User: A tyrosine on one of the target's helices lies among leucine, phenylalanine, glutamate and arginine side chains from a 91-residue minibinder. The target is a flavodoxin-like domain-containing protein from Bacillota.

Target sequence: MKSAIVYKSVGGNTKLLADIIAQQLHIKAQSLITSVDVEDVELVYVGFWTDKGECDEDVKRFLKGLHHQKIFLFGTAGFGGDKSYFQGILTRVQTYIDDTNEIVGTYMCQGKMPDSVKQRYLKMSLEKPHDEHIQQMIANFEEAVTHPDLQDLENLRSAILETVK

Starting binder: NKELLDAFFEGEYAFMKAFALVDEKTPESRKEIKKNLKEIFKAYDKAQKIRKKMSGAEKADYKRRSKIFHNMYEIGKSMVKDVEKEEKAAQ

Predicted complex (target, then binder):
């Protein structure tokens, strides 16, 4: 099956996922920094970072241009969340994919947030050292710093294997 | 539950914009912080109304995200107080 991997990444989290898929499929991943043509491709792996609860404008335009293809959606979100949260993002992104396409699989995981965000929380905690809400946000950031982790990447590989079957 | 997720996304986006500006210390950044914090408070009120109508099982599906959003709301209230104090000191 002729495949392509197309993605948009800002902080590197989504690029990491795209690189894992590229390694597993033995094809090159293509960043949406430049225009990408996939009209001759049967299965397109499309990667996004979470922007305002969905994908960014570049990914949105790319998805709207896909017709009569199979699509695998993958993405990352900095704060993570429940499965329902990730599914909600995927559902919003899927609204940009018309019904001539078939969504053959999806995957999302938590990605790390920029270090500048952590430093800002730490500064606030020095000013308000006993604020439990600031401490909880720091704890959430520290949990996220390991993501995408080895288990996230293995779960991605498994989702890709299910799609290729 | 689409409406609850929309409230989370609106509030999270507004929080992160306000949060990115807290160190700028200009009249323009303070105005933008307060504007975004009003959006957080509106989104939080919406989320709380939706959650009041949810079953315990439905609430459990959003437990982690709801706690994060509550923390953002409380930090947002603290940010408004800090900004207003800074504006008074800068008069």
């Amino acid at each position: 099956m002729k495949s392509a991997i197309v993605y948009k990444s800002v902080g590197g989290n989504t690029k990491l996922l795209a690189d894992i898929i590229a390694q597993q499929l033995h094809i090159k991943a293509q960043s949406l920094i430049t225009s990408v043509d996939v009209e001759d491709v049967e299965l397109v792996y499309v990667g996004f970072w979470t922007d305002k609860g969905e994908c960014d404008e570049d990914v949105k335009r790319f998805l709207k241009g896909l017709h009569h293809q199979k699509i695998f959606l993958f993405g990352t979100a900095g704060f993570g969340g429940d499965k329902s949260y990730f599914q909600g993002i995927l559902t919003r992104v899927q609204t940009y994919i018309d019904d001539t396409n078939e969504i053959v699989g999806t995957y999302m995981c938590q990605g790390k947030m920029p270090d500048s965000v952590k430093q800002r929380y730490l500064k606030m905690s020095l000013e308000k050292p006993h604020d439990e809400h600031i401490q909880q946000m720091i704890a959430n950031f520290e949990e996220a710093v390991t993501h995408p982790d080895l288990q996230d990447l293995e779960n991605l590989r498994s989702a890709i294997l299910e799609t290729v079957k | 539950n689409k409406e609850l997720l929309d409230a989370f996304f609106e509030g999270e986006y507004a929080f992160m914009k306000a949060f990115a500006l807290v160190d700028e210390k200009t009249p323009e950044s303070r105005k933008e912080i307060k504007k975004n914090l009003k959006e957080i408070f509106k989104a939080y009120d919406k989320a709380q109304k939706i959650r009041k109508k949810m079953s315990g099982a439905e609430k459990a599906d959003y437990k982690r995200r709801s706690k994060i959003f509550h923390n953002m709301y409380e930090i947002g209230k603290s940010m408004v107080k800090d900004v207003e104090k800074e504006e008074k000191a800068a008069q």

How do the two fit together?

Reply: That tyrosine is the target's Y85. Binder helix 1 runs past it, reaching from target R92 across F79 to R120 and Y121. Helix 3 follows the target's G81 loop and the helix carrying H133 and M137. The structures and binding effects described here may be plausible, but all are computed, not measured.

User: What does the mutant D61→S/N71→Y do?

Reply: The modelled interface deteriorates, so the starting design remains the running best. On helix 3, D61 only grazes target D82 and S84, while N71 hydrogen-bonds to target H133 and rests against Q136 and M137. A tyrosine may be too bulky there, but the mutant cannot be placed reliably, and neither edit is tested alone.

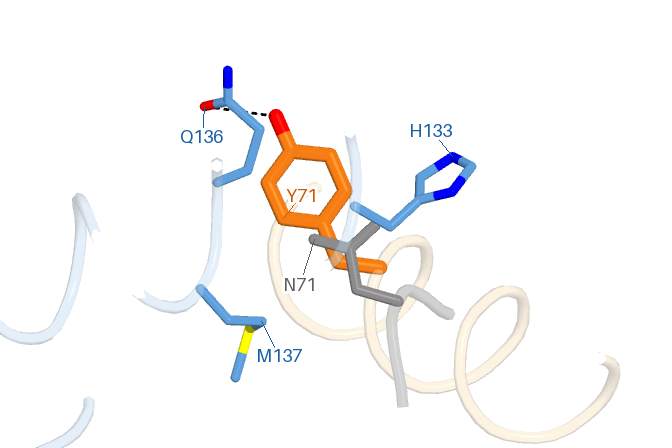
N71→Y beside target H133, Q136 and M137, with the old side chain gray, the new one orange and target residues blue. Only one of the repeated predictions is pictured each time, with dashes for its possible hydrogen bonds; the text follows the consensus of the predictions, so the two can differ.

User: What about L5→N/D61→E?

Reply: Predicted affinity decreases, and the pair is set aside. L5, on helix 1, lies against target Y85. Asparagine offers that ring less nonpolar surface, while glutamate lengthens the acid near target D82 and S84. With no dependable model of the complex, the cause stays open.

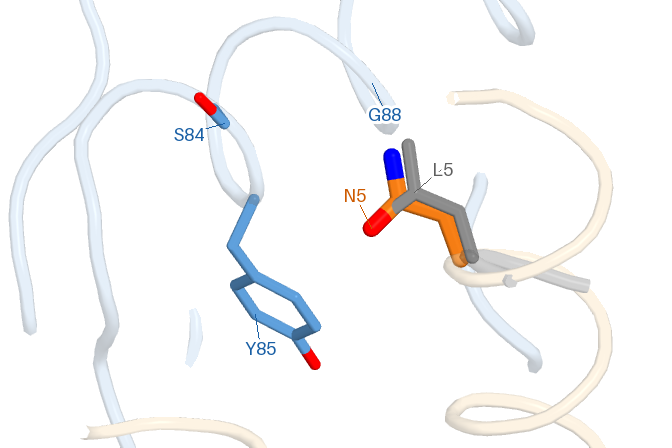
L5→N near target S84, Y85 and G88, with the mutant laid onto the earlier design's pose.

User: How does F19→L/E74→M fare?

Reply: It brings a predicted gain and becomes the running best. On helix 1, F19 touches target V117, R120, Y121 and M124. The smaller leucine keeps Y121 and R120, including the backbone hydrogen bond to R120. On helix 3, methionine meets target H133 as glutamate does, perhaps offering the ring a better nonpolar surface.

Elsewhere, binder I68 reaches target F79 and binder M79 reaches target M124, while binder R64 loses its backbone bond to target D82. Neither edit can be credited alone.

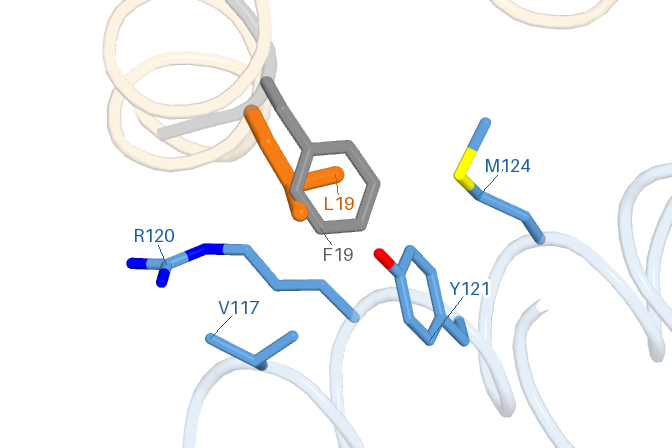
F19→L among target V117, R120, Y121 and M124.

User: And E12→Y/R65→V/M72→I?

Reply: Computed binding stays about level, so none is kept. Tyrosine at binder position 12 retains contact with target F79 but lacks glutamate's hydrogen bond to Y85. On helix 3, V65 keeps target Y85 and loses G81, while I72 keeps target M137 and loses F79. Contacts also shift along helix 1, where gains such as binder F8 meeting target F79 may offset the losses.

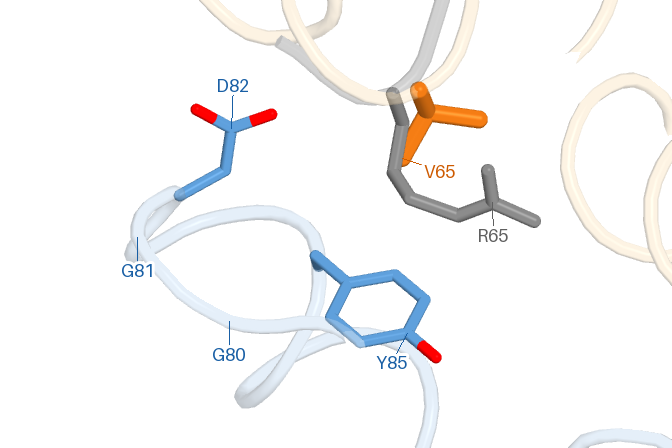
R65→V with target G80, G81, D82 and Y85.

User: What comes of Y13→H?

Reply: Predicted affinity is essentially unchanged, and Y13 stays. Either ring at this helix 1 position leans on target K52, suggesting that the smaller one suffices. New hydrogen bonds appear from binder K63 and R64 to target D82, and from R64 to target Q110, without a clear benefit.

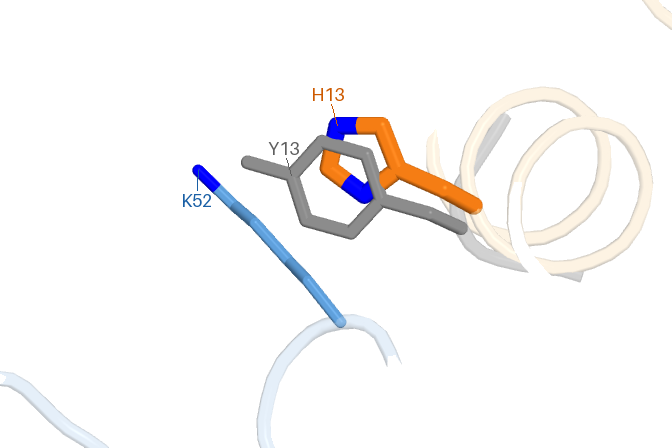
Y13→H next to target K52.

User: What does K67→N change?

Reply: It is computed to be neutral and is not carried forward. This helix 3 lysine only brushes target Q136, and asparagine finds no lasting partner, so the position probably contributes little.

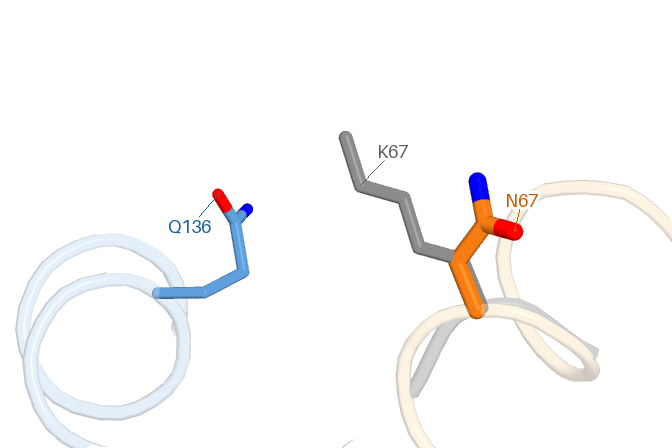
K67→N near target Q136.

User: How about I68→L?

Reply: The modelled interface is about as good as before, and I68 remains. Isoleucine on helix 3 sits against target F79 and M137, whereas leucine, which branches farther from the backbone, meets target N140. The contacts do not explain why leaving those nonpolar partners costs so little.

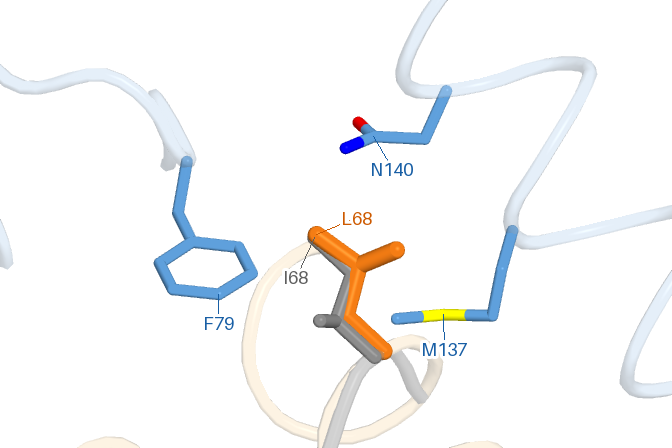
I68→L with target F79, M137 and N140.

User: What happens with L5→F/E12→Y?

Reply: There is a large predicted loss, and both edits are dropped. In the running best, L5 touches target Y85, while E12 hydrogen-bonds to it and lies against target F79. Two new rings may crowd this patch, though the mutant's placement is uncertain. E12→Y also occurs in the neutral triple mutant, which casts suspicion on F5 or the combination.

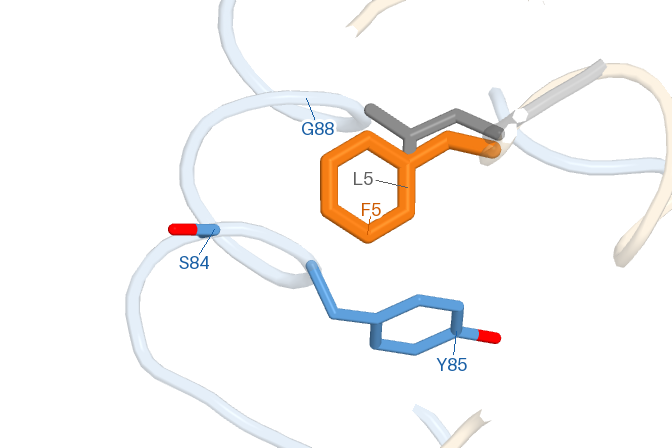
L5→F near target S84, Y85 and G88, with the mutant superimposed on the earlier design's pose.

User: And R64→K?

Reply: Computed binding hardly moves, so arginine stays. From helix 3, R64 touches target G81, hydrogen-bonds to N140 and forms a salt bridge with E143. Lysine keeps G81 and trades the polar links for a backbone hydrogen bond to target D82, while binder I68 leaves target F79. The salt bridge therefore seems dispensable.

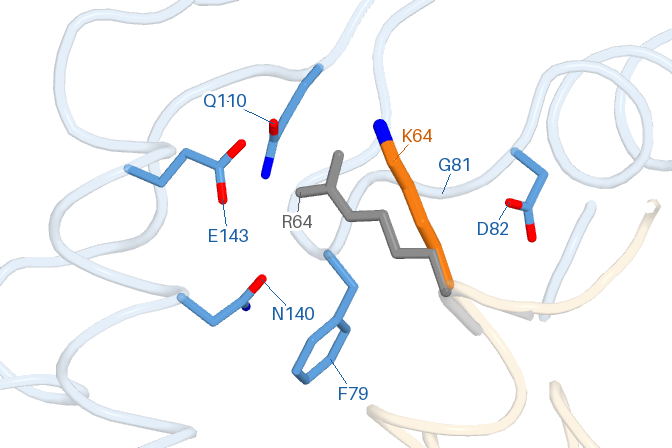
R64→K amid target F79, G81, D82, Q110, N140 and E143.

User: What is the effect of F9→L?

Reply: There is no clear predicted gain or loss, and F9 is retained. This helix 1 ring nestles among target G53, Y85, I89 and R92. Leucine keeps all but I89, and binder L5 picks up target G88, so a smaller hydrophobic side chain appears adequate.

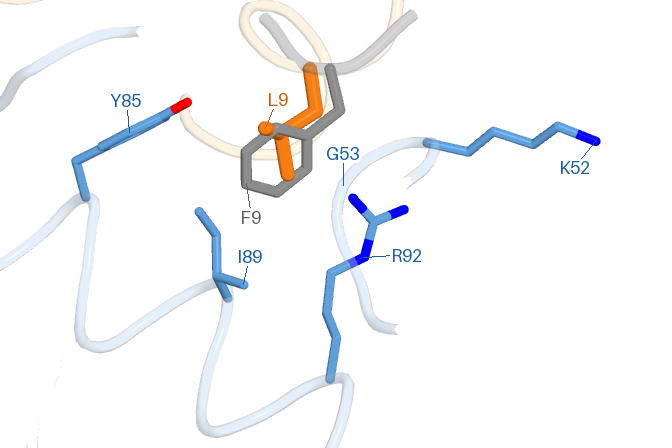
F9→L with target K52, G53, Y85, I89 and R92.

User: How does L5→P/D6→A turn out?

Reply: Predicted affinity decreases sharply, leaving the running best as it is. The edits remove the leucine beside target Y85 and the aspartate that forms a salt bridge with target R92. Proline may also distort the beginning of helix 1, but there is no trustworthy bound structure to distinguish these causes.

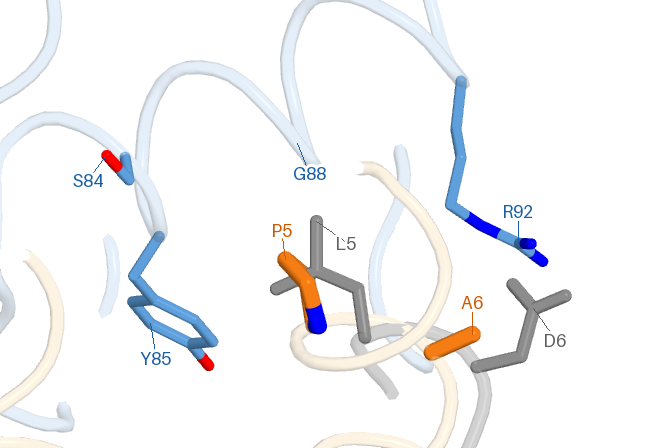
L5→P/D6→A near target S84, Y85, G88 and R92.

User: What about L5→N/L19→F/R64→K?

Reply: The combination is computed to be unfavorable and is discarded. It replaces the binder's leucine at target Y85, its leucine at R120 and Y121, and its arginine at N140 and E143. The new contacts cannot be assigned with confidence. R64→K alone is neutral, so the cost plausibly comes from N5, the restored F19 or the edits acting together.

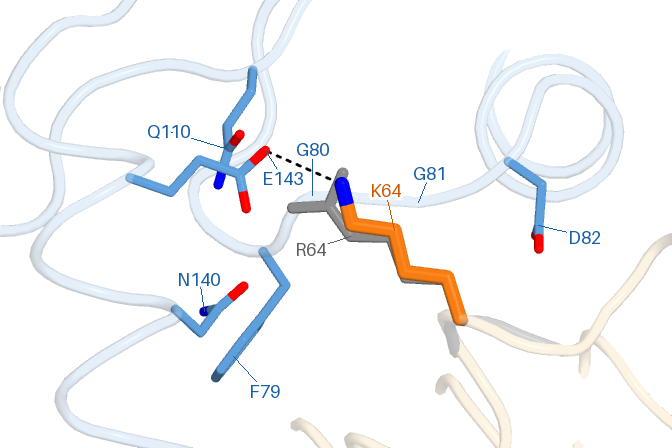
R64→K with target F79, G80, G81, D82, Q110, N140 and E143.

User: What does F15→P do?

Reply: Computed binding goes down steeply, so F15 stays. Its ring rests against target Y121 from within helix 1. Proline removes that aromatic surface and lacks the backbone NH needed for helical hydrogen bonding. A disrupted helix is a likely explanation, although no reliable binding arrangement emerges to show it.

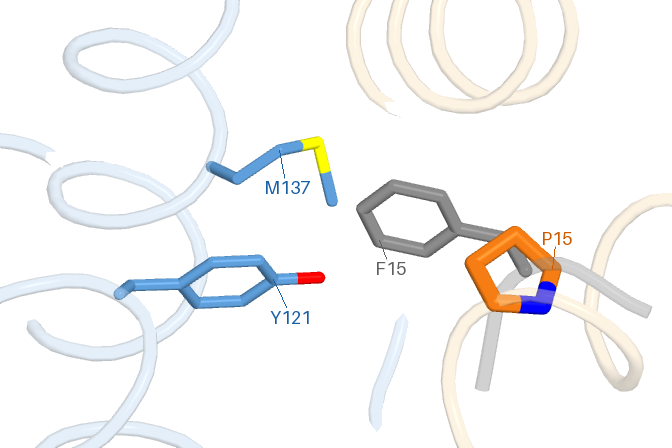
F15→P beside target Y121 and M137.

User: And D6→N?

Reply: Predicted affinity holds roughly steady, and D6 remains. Its salt bridge from helix 1 to target R92 becomes a hydrogen bond, suggesting that a neutral polar partner serves this arginine about as well as a charged one.

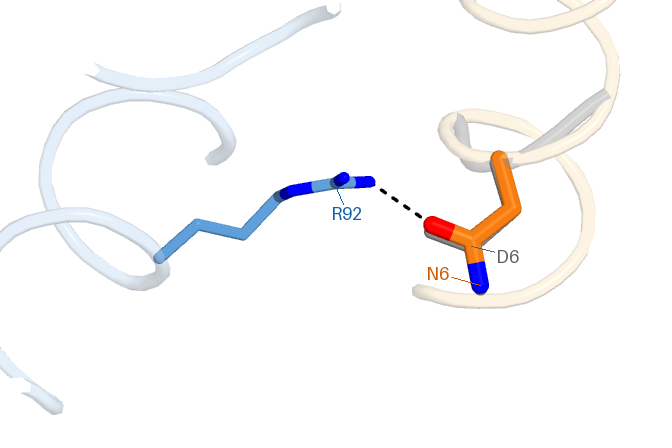
D6→N facing target R92.

User: How does R65→M fare?

Reply: The modelled interface improves, and M65 joins L19 and M74 in the running best. Arginine on helix 3 touches target G81 and Y85. Methionine keeps Y85 and makes a backbone hydrogen bond to target D82. Binder F8 now reaches target F79 and Y85, and binder L5 reaches G88. In exchange, binder F9 leaves target R92, binder M72 leaves F79, and binder E12 loses its hydrogen bond to Y85.

A flexible, uncharged chain may suit this aromatic patch. Valine brings no gain in the earlier triple mutant, perhaps because it is too short or because the accompanying edits mask its effect.

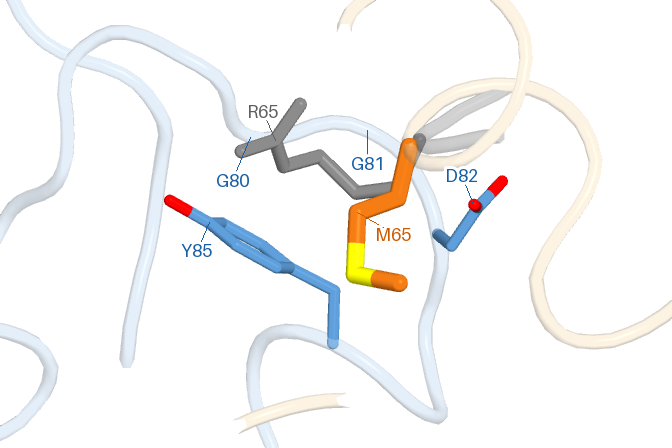
R65→M beside target G80, G81, D82 and Y85.

User: What about M72→I by itself?

Reply: It is computed to be about neutral, so M72 stays. In the running best this helix 3 methionine only skims target M137. Isoleucine makes fuller contact there, and binder L19 gains target M124. However, binder M16 loses target F79 and binder I75 loses M124, so the shifts may cancel.

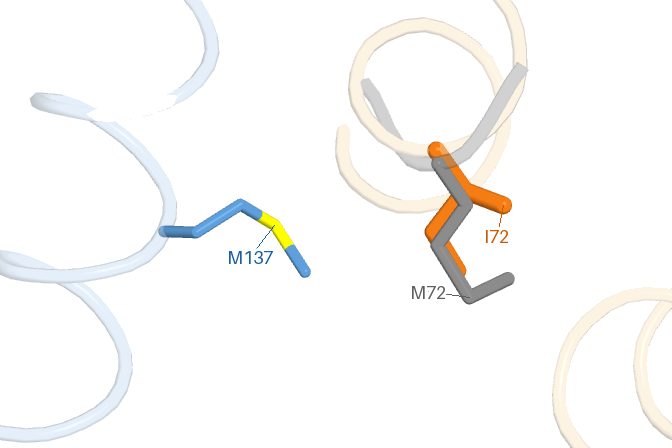
M72→I next to target M137.

User: What happens with L5→N/D61→E/M74→H?

Reply: Predicted affinity increases greatly, making this the running best. At position 5, leucine's contacts with target Y85 and G88 give way to a hydrogen bond from asparagine to the backbone of target S84. E61 also hydrogen-bonds to S84, which the shorter aspartate scarcely reaches. H74 lies against target H133, as methionine does. Binder E12 regains its bond to target Y85, binder F9 gains target G88 and R92 but leaves K52, and binder F8 leaves target F79.

L5→N/D61→E gives a predicted loss on the starting design, so context appears to matter. L19, M65 or H74 may allow the S84 bonds to form, but no mutant isolates the source of the gain.

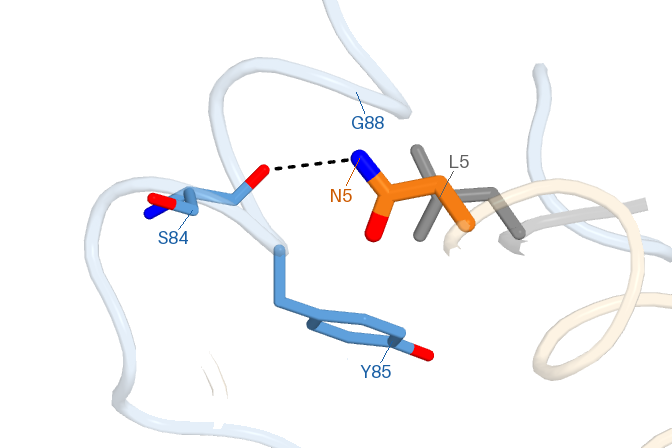
L5→N with target S84, Y85 and G88.

User: Which design is best overall?

Reply: The one carrying L5→N/F19→L/D61→E/R65→M/E74→H. It shows a large predicted gain over the start, and its interface is modelled with confidence.

Its sequence: NKELNDAFFEGEYAFMKALALVDEKTPESRKEIKKNLKEIFKAYDKAQKIRKKMSGAEKAEYKRMSKIFHNMYHIGKSMVKDVEKEEKAAQ

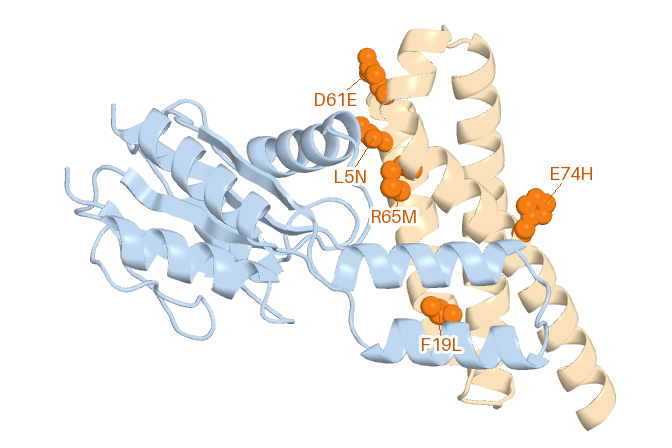
The whole final complex, with the target pale blue, the binder pale orange and the side chains that differ from the start as orange spheres.

User: What does this target want from a binder?

Reply: The predictions favor nonpolar cover over target F79, Y85 and M137, supplied by binder F9, M16, M65, I68, M72 and I75. Methionine in place of arginine at 65 is the only gain traced to a single edit. Binder F15, L19 and M79 extend that cover to the target's Y121 and M124 patch, and binder H74 sits against target H133.

Around this core, the favored design uses polar side chains: binder N5 and E61 for target S84, E12 for target Y85 and N71 for target Q136. Binder D6, D23 and D82 pair with target R92, K123 and K128 respectively, and binder R64 with target E143. Binder positions 6, 9, 13, 64, 67, 68 and 72 each tolerate the modest single swap tried there.

The predictions argue against proline in helix 1, most clearly at 15. Less certainly, since the edits come in pairs, they disfavor large aromatic rings at binder positions 5 and 71. They also warn against transferring N5 and E61 on their own, because that pair is favored here only alongside L19, M65 and H74.